Biochemist: The target is a DUF4154 domain-containing protein from Oxalobacteraceae.

Target sequence: MAGLSRFALRRRAVRSLALPALLAMLAWSGAAAAQPSVENQVKAAYLFKFAGFVEWPEGSFTRTDSPLQIGVAGNDALADQLEQMVAGRTVAGHAISVRKLRRGDALHGVHILFIGAGERSSVIDMLAAARGQSVLTVSDADDSIALGCMIAFVVAQDRLRFDVALGQVNSSRLRISARMLAAANRVQGAT

Starting nanobody sequence: QVQLVETGGGLVQPGGSLRLSCTASGFTIGDSNMNWVRQAPGKGLEWLSLISAGTDDTSYADSVKGRFTISRDNAKNTLYLQMNSLQPDDTAVYFCARAEEPSLGDEDDDFGHWGQGTQVTVSS

Folding the sequences together gives this model.
Amino acid sequence: MAGLSRFALRRRAVRSLALPALLAMLAWSGAAAAQPSVENQVKAAYLFKFAGFVEWPEGSFTRTDSPLQIGVAGNDALADQLEQMVAGRTVAGHAISVRKLRRGDALHGVHILFIGAGERSSVIDMLAAARGQSVLTVSDADDSIALGCMIAFVVAQDRLRFDVALGQVNSSRLRISARMLAAANRVQGAT
Amino acid sequence: QVQLVETGGGLVQPGGSLRLSCTASGFTIGDSNMNWVRQAPGKGLEWLSLISAGTDDTSYADSVKGRFTISRDNAKNTLYLQMNSLQPDDTAVYFCARAEEPSLGDEDDDFGHWGQGTQVTVSS
């Protein structure tokens, strides 16, 4: 009788009627290496929510319907998952566009920049490139707040949360809503 | 079901003090990051203070730093806001809120559970 070890080679080896063959095919299909991690799903949800709870200064959108751009560097899987999550959605009349970025890429039109953990010099360089551009900077690097990032993803009590560096936000002319601040793990520079 | 109920609001004279309470049910208050937020008449929401789960580290908005103190009593499952040196522009509805992870779905206002609020009026 057809075992699971043989099913990967042939679709037509189905005696297994509906149930065993279907389960075997679903099991093989579900082994895709492209399955998003739960952690990236939560990060994508945060990035999407931030788009609705941050105000950019006048002039940050060329047109009233210009896209809100979320740049993602150092985590292409996160960028792909975020793109799927925001497809067909708008925030305050803006479609959400996701851009995969690399160190040295121009940040024109970017409203939110996520910088994945990686080489410290890459994180520093990308944060420096965002300085003065009214870009919400978000990172999951361990010391990103100390490096000048505005939002840091952290794990607190086995949950993914975020810290806010409010002083950094204020010097960028961004405003973070009270609802977003109330969801933070910590708010630094406010005390 | 998660519930947050604020009490302790009322009318107070300028310079006075008031302590707000927020009683939680359906969860253990010490395991969550908890916040106070207010909304003055005709204005948007203003974040005031946060107390962190586990560590009890606190943060305050500049507008209330030095005058307001957030604390909690885990045995009573209750969050507090001690408000001193109250002024007329502290008049607002005050809410407590529990921080939550965002929903993986597209649901607005899913940044946490909020109480219904308690009115504080500072008037001479």
């Amino acid at each position: 009788m057809a075992g699971l070890s043989r099913f990967a080679l042939r679709r037509r080896a189905v005696r297994s009627l509906a149930l065993p063959a279907l389960l075997a095919m679903l099991a093989w299909s579900g082994a895709a290496a492209a399955q998003p991690s739960v952690e990236n799903q939560v990060k994508a949800a945060y990035l999407f929510k931030f788009a609705g709870f941050v105000e950019w200064p006048e002039g940050s959108f060329t047109r009233t319907d210009s896209p809100l751009q979320i740049g993602v560097a150092g985590n292409d899987a996160l960028a792909d998952q975020l793109e799927q999550m925001v497809a067909g959605r708008t925030v305050a009349g803006h479609a959400i566009s996701v851009r995969k970025l690399r160190r040295g890429d121009a940040l024109h039109g970017v409203h939110i920049l996520f910088i994945g953990a990686g080489e410290r010099s890459s994180v520093i360089d990308m944060l420096a490139a965002a300085r003065g551009q009214s870009v919400l900077t978000v990172s999951d690097a361990d010391d990103s707040i100390a490096l000048g990032c505005m939002i840091a993803f952290v794990v607190a009590q086995d949950r993914l949360r975020f810290d806010v560096a409010l002083g950094q936000v204020n010097s960028s002319r961004l405003r973070i809503s009270a609802r977003m601040l109330a969801a933070a793990n910590r708010v630094q520079g406010a005390t | 079901q998660v519930q947050l109920v604020e009490t302790g609001g009322g009318l107070v004279q300028p310079g006075g003090s008031l302590r707000l309470s927020c009683t939680a049910s359906g969860f253990t208050i010490g395991d969550s990051n908890m916040n106070w937020v207010r909304q003055a008449p005709g204005k948007g929401l203003e974040w005031l203070s946060l107390i962190s789960a586990g560590t009890d580290d606190t943060s305050y908005a500049d507008s209330v730093k030095g005058r307001f103190t957030i604390s909690r009593d885990n045995a009573k499952n209750t969050l507090y806001l001690q408000m001193n040196s109250l002024q007329p522009d502290d008049t607002a509805v005050y809410f407590c809120a529990r921080a939550e992870e965002p929903s993986l779905g597209d649901e607005d206002d899913d940044f946490g559970h909020w109480g219904q609020g308690t009115q504080v009026t500072v008037s001479s």

Structural biologist: None of these binders has been made or assayed; structures and outcomes alike are computed.

Biochemist: The first trial is D110R, numbering each chain sequentially. Binder Asp110 grazes target Lys49. True or false: binding changes very little.

Structural biologist: True, as predicted. Arg110 finds no lasting partner, suggesting that its charge matters little here. The starting design remains the running best.

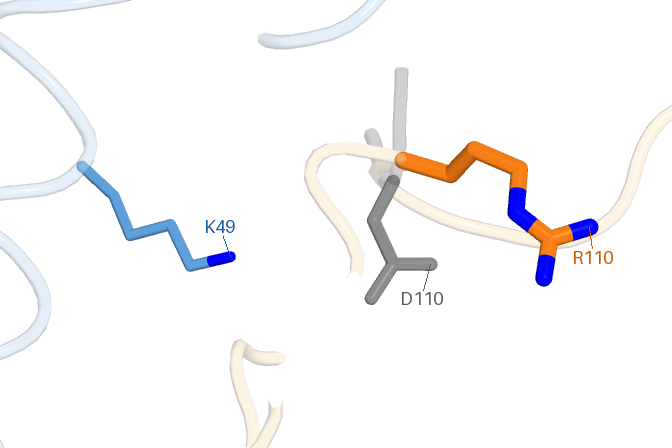
D110R near target Lys49, with the old side chain gray, the new one orange and target residues blue. Each close-up shows one of several predicted models, with close polar atoms joined by dashes; the description keeps to bonds found in a majority of the models.

Biochemist: Next come L50F and F111H. Leu50 touches target Asn185, while Phe111 lies against target Lys49, Phe53, Arg179, Met180 and Ala183. Tighter or looser?

Structural biologist: Looser in the model, so both are dropped. The binder shifts, and Phe50 adds target Arg186, but His111 only brushes Arg179. Uncovering that largely nonpolar patch may be the cost.

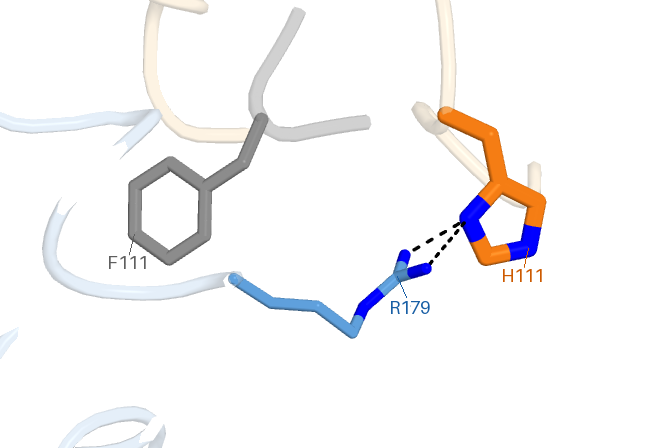
F111H near target Arg179, with the old binder overlaid on the new pose.

Biochemist: In CDR3, Ala99 touches target Ala183, Pro102 meets target Ala45, Tyr46 and Lys49, and Asp106 pairs with target Arg89. Do A99Y, P102E and D106S reduce affinity?

Structural biologist: No, predicted affinity rises, and all three carry forward. In an altered pose, Tyr99 hydrogen-bonds to target Tyr46 and rests against Arg161 and Ala183. Glu102 skims target Arg12, and Ser106's backbone bonds to target Lys49. Tyrosine's reach may help, though its effect isn't isolated.

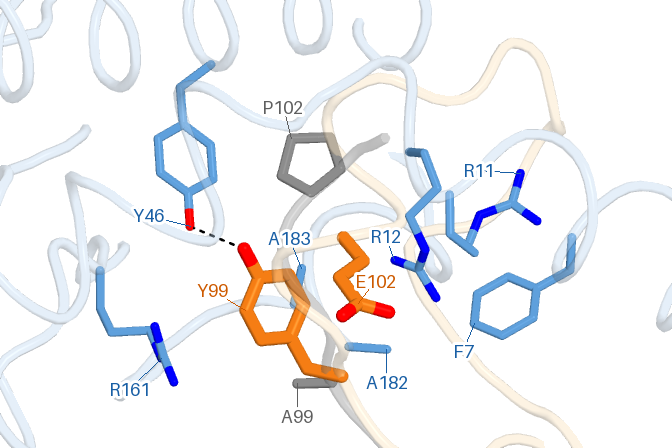
A99Y and P102E near target Arg12, Tyr46, Arg161 and Ala183, with the old binder overlaid on the new pose.

Biochemist: In CDR2, Ala53's backbone hydrogen-bonds to target Gln157. What happens with A53P?

Structural biologist: Predicted binding improves, and the edit stays. Pro53 nestles against Gln157, the pose moves, and binder Asn33 gains a hydrogen bond to target Arg161. Proline's rigid ring may hold the loop in a useful shape.

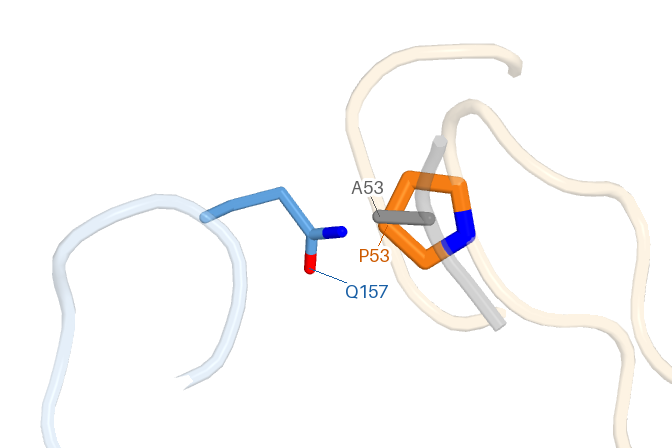
A53P beside target Gln157.

Biochemist: P53A and Y99G replace the proline against target Gln157 and the tyrosine against target Tyr46, Arg161 and Ala183. True or false: binding hardly changes.

Structural biologist: False; modelled binding deteriorates, so neither is kept. Ala53 has no stable contact, Gly99 scarcely reaches target Ala182 and Ala183, and the shifted binder loses hydrogen bonds from Asn33 and Ser52. The smaller residues probably leave the interface underfilled.

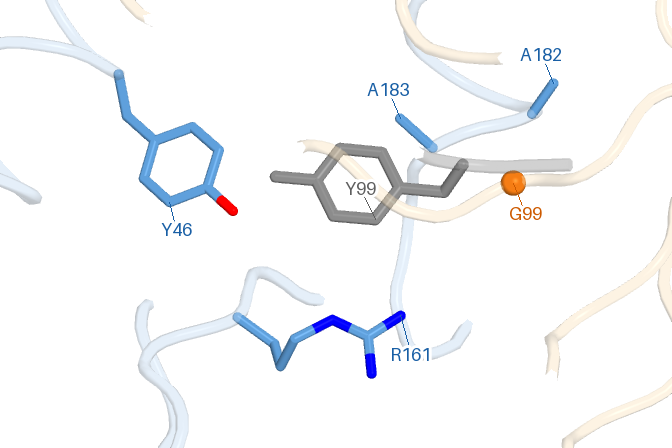
Y99G with target Tyr46, Arg161, Ala182 and Ala183.

Biochemist: Gly105 in CDR3 has no regular target partner. Does G105L bind more tightly or more loosely than the running best?

Structural biologist: More loosely, by prediction, and it is set aside. Leu105 meets target Ala45 and Tyr46, and binder Leu104 gains packing. But the pose changes, costing binder Asn33 its bonds to target Arg161 and the Asn185 backbone, and binder Leu45 its contact with target Arg179. In this setting, the losses apparently outweigh the gains.

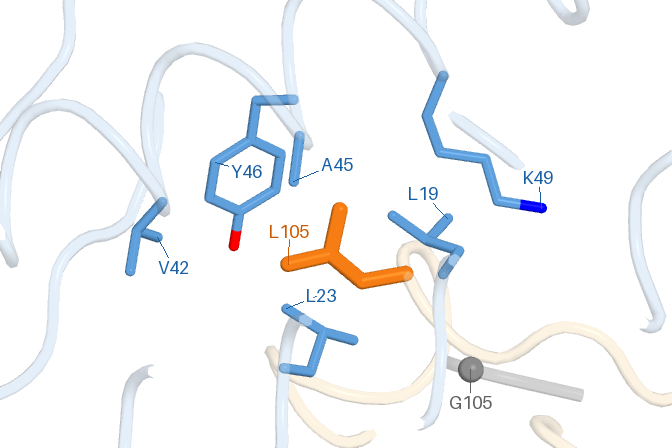
G105L near target Ala45 and Tyr46, with the old binder overlaid on the new pose.

Biochemist: Now I29F, L104F, G105L and F111A. Ile29 and Gly105 lack steady contacts, Leu104 touches target Ala45 and Tyr46, and Phe111 covers the patch around target Phe53. Does affinity fall?

Structural biologist: No, computed affinity increases, and all four are kept. In a new pose, Phe104 settles among target Tyr46, Lys49, Phe50, Phe53, Phe162, Met180 and Ala183, its backbone bonding to Lys49. Leu105 covers target Ala45 and Tyr46, while Phe29 and Ala111 have no lasting contact. Phe104 seems to inherit Phe111's role, and Leu105 that of Leu104, which could explain why G105L is now tolerated.

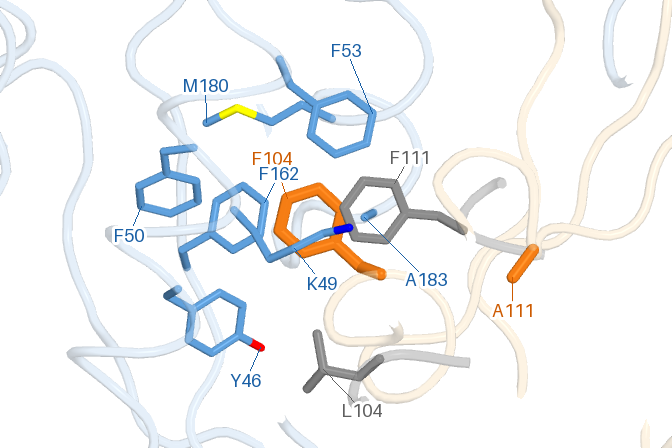
L104F and F111A around target Tyr46, Phe50, Phe53 and Phe162, with the old binder overlaid on the new pose.

Biochemist: Ser52 now only grazes target Asn185, and Glu100 has no stable partner. What happens with S52N and E100T?

Structural biologist: Binding is expected to improve, and both join the running best. Asn52 hydrogen-bonds to the backbone of target Asn185, while Thr100 stays unengaged. The longer amide plausibly spans the gap better, though either edit could contribute.

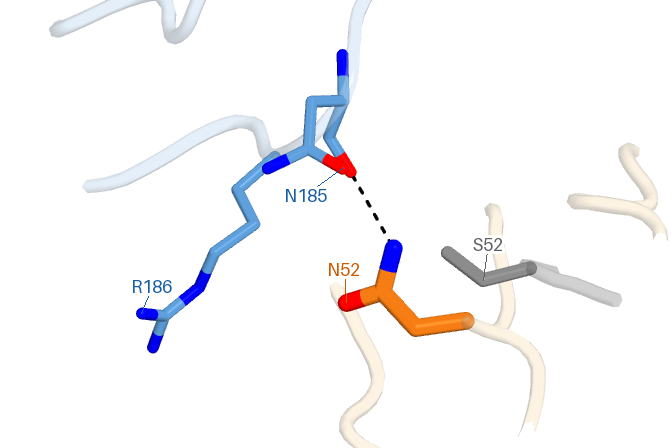
S52N beside target Asn185 and Arg186.

Biochemist: Pro53 rests on target Gln157, and Glu101 touches target Tyr46 and forms a salt bridge with Arg159. True or false: P53H with E101F makes little difference.

Structural biologist: False; predicted binding weakens, and both are discarded. His53 hydrogen-bonds to Gln157, and Phe101 still touches Tyr46 and Arg159. The salt bridge goes, as does binder Phe104's backbone bond to target Lys49. Losing proline's rigidity may also matter.

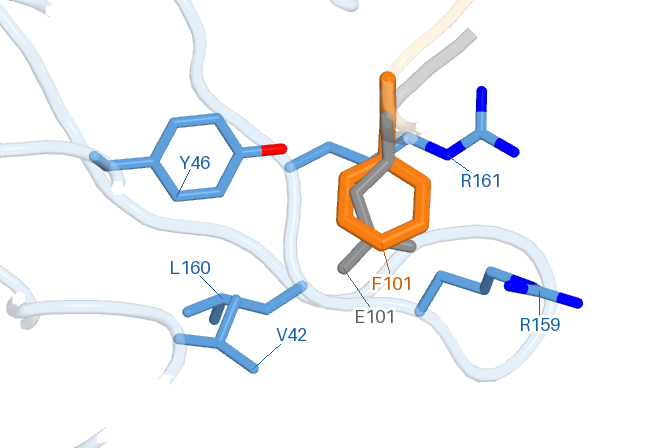
E101F with target Tyr46 and Arg159.

Biochemist: Thr55 in CDR2 makes no persistent target contact. Is T55G tighter or looser?

Structural biologist: Neither, in the model, so the running best stands. Gly55 is equally unengaged, which may be why, although binder Asn52 loses its bond to target Asn185.

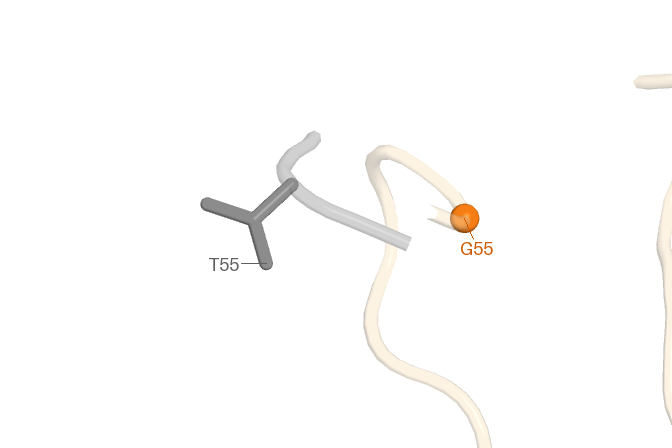
T55G, with the old binder overlaid on the new pose and no target residue close enough to draw.

Biochemist: Glu101 pairs with target Arg159, Asp108 has no steady partner, and Asp109 pairs with target Lys49 and touches Phe53. Do E101R, D108K and D109G reduce affinity?

Structural biologist: No, predicted affinity seems steady, and none is adopted. Gly109 only brushes Lys49. Arg101 lies against target Tyr46 and Arg159 and bonds to the Leu160 backbone, perhaps offsetting the repulsion between arginines.

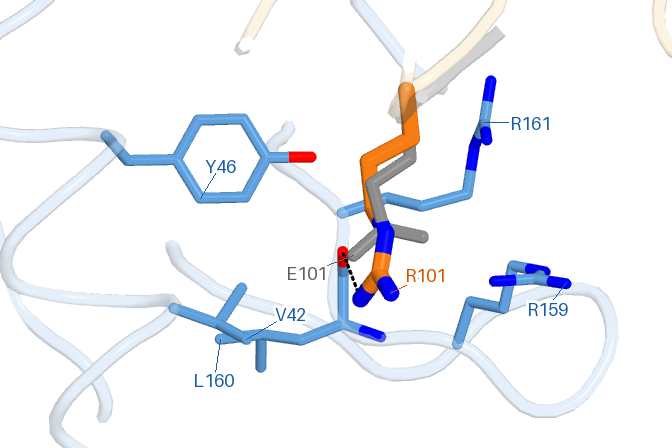
E101R with target Tyr46, Arg159 and Leu160.

Biochemist: In CDR3, Ser103 has no regular contact, and Glu107 leans on target Leu19. What happens with S103D and E107D?

Structural biologist: Modelled binding improves, and both carry forward. Their own contacts don't explain it: Asp103 has no partner, and Asp107 merely skims target Arg15, Ser16 and Leu17. The pose moves, giving binder Glu101 a salt bridge to target Arg161, but other bridges are lost.

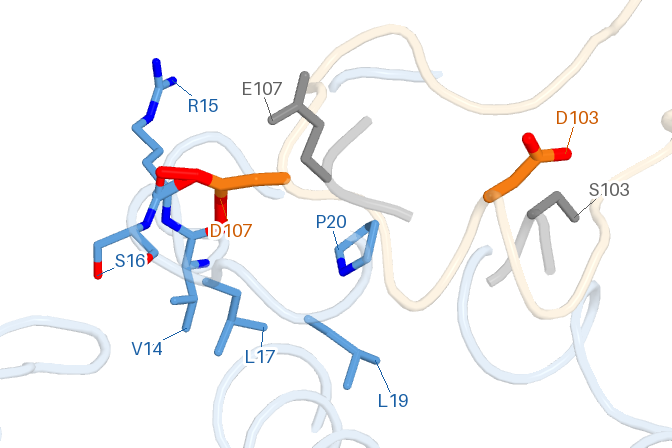
E107D and S103D with target Arg15, Ser16, Leu17 and Leu19.

Biochemist: Asp57 forms a salt bridge with target Arg186, and Tyr99 now lies across target Arg179, Ala182 and Ala183. Do D57Q and Y99D loosen the hold?

Structural biologist: Yes, the predicted hold is reduced, so neither stays. With the binder repositioned, Gln57 hydrogen-bonds to Arg186, and Asp99 pairs with Arg179 and touches Ala183. The new salt bridge apparently cannot repay the combined loss of the old one and the aromatic ring.

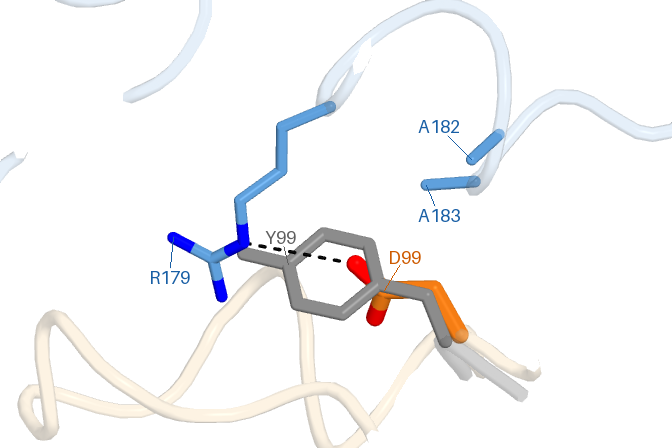
Y99D with target Arg179, Ala182 and Ala183.

Biochemist: Leu50 in CDR2 lightly touches target Leu181, Ala184, Asn185 and Val187. True or false: L50V changes binding very little.

Structural biologist: True, as computed, and leucine remains. The pose shifts and Val50 loses those contacts, which were probably too faint to contribute much.

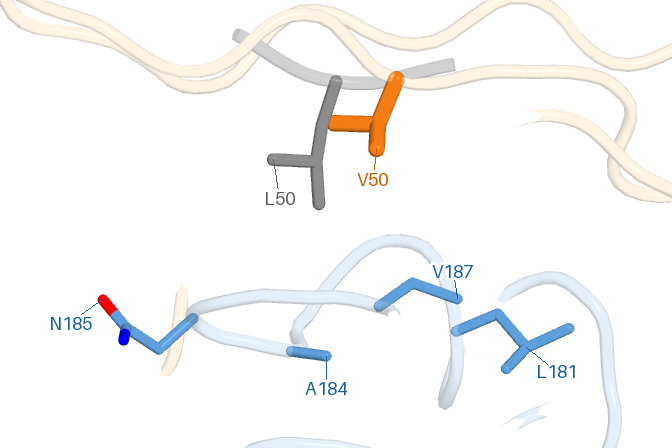
L50V near target Leu181, Ala184, Asn185 and Val187.

Biochemist: Phe104 fills the target's aromatic patch, and Asp109 now pairs with target Arg15. Is F104E with D109Y tighter or looser?

Structural biologist: Neither; predicted binding is similar, and the running best is unchanged. In a different pose, Glu104 forms salt bridges with target Arg159 and Arg161, while Tyr109 rests on target Arg179 and bonds to it through its own backbone. These gains may compensate for the lost aromatic packing.

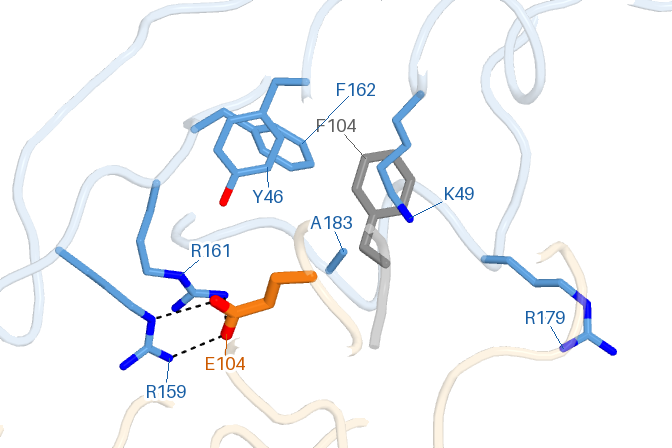
F104E with target Tyr46, Arg159, Arg161 and Ala183.

Biochemist: Asn52 bonds to the backbone of target Asn185, and Ala97 has no stable target contact. Do N52D and A97V reduce affinity?

Structural biologist: No, computed affinity stays about level, and neither is retained. The binder shifts, Asp52 just grazes target Gln157 and Asn185, and Val97 remains unengaged. Asn52's hydrogen bond therefore looks dispensable here.

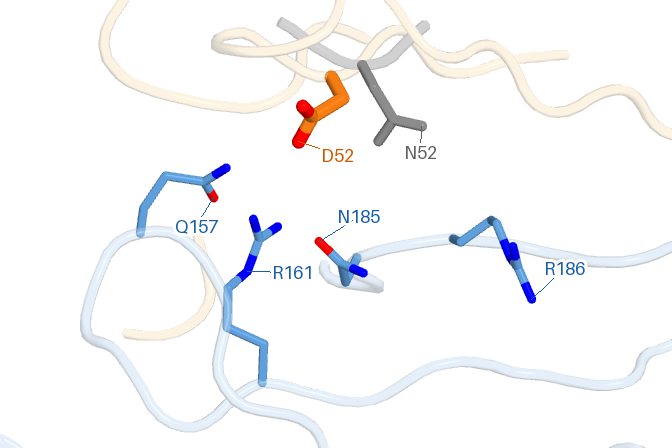
N52D near target Gln157 and Asn185.

Biochemist: Which design is best overall?

Structural biologist: The one carrying I29F, S52N, A53P, A99Y, E100T, P102E, S103D, L104F, G105L, D106S, E107D and F111A. Its predicted binding is far better than the starting design's, and its interface is modelled with confidence.

Final sequence: QVQLVETGGGLVQPGGSLRLSCTASGFTFGDSNMNWVRQAPGKGLEWLSLINPGTDDTSYADSVKGRFTISRDNAKNTLYLQMNSLQPDDTAVYFCARYTEEDFLSDDDDAGHWGQGTQVTVSS

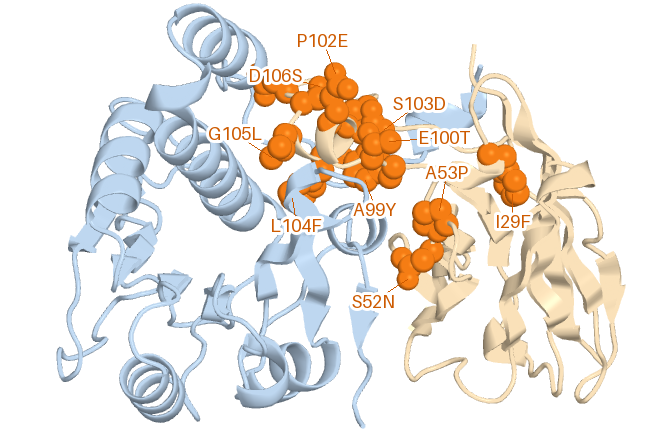
The final complex, with the target pale blue, the binder pale orange and side chains that differ from the start as orange spheres.

Biochemist: What does this target want from a binder?

Structural biologist: The predictions favor nonpolar cover for its helices, with polar partners alongside. Binder Phe104 occupies the patch around target Phe50, Phe53 and Met180, Leu105 covers target Ala45 and Tyr46, and Trp47 and Tyr99 lie along the helix containing target Ala182. Proline suits binder position 53, against target Gln157, and is the only gain traced to a single edit.

Binder Asn33, Asn35, Asn52 and Ser59 supply small polar side chains that bond to the target backbone between Ala182 and Val187. Acidic Asp57 meets target Arg186, and Glu101 meets target Arg159 and Arg161. There is some latitude: alongside other edits, aspartate at binder position 52, arginine at 101 or glutamate at 104 leaves predicted binding about level.

The predictions argue against replacing Pro53, shrinking Tyr99, or uncovering the aromatic patch without compensating contacts, though each warning rests on combined edits. They also discourage adding bulk at binder position 105 on its own, since leucine there fares well only with accompanying edits.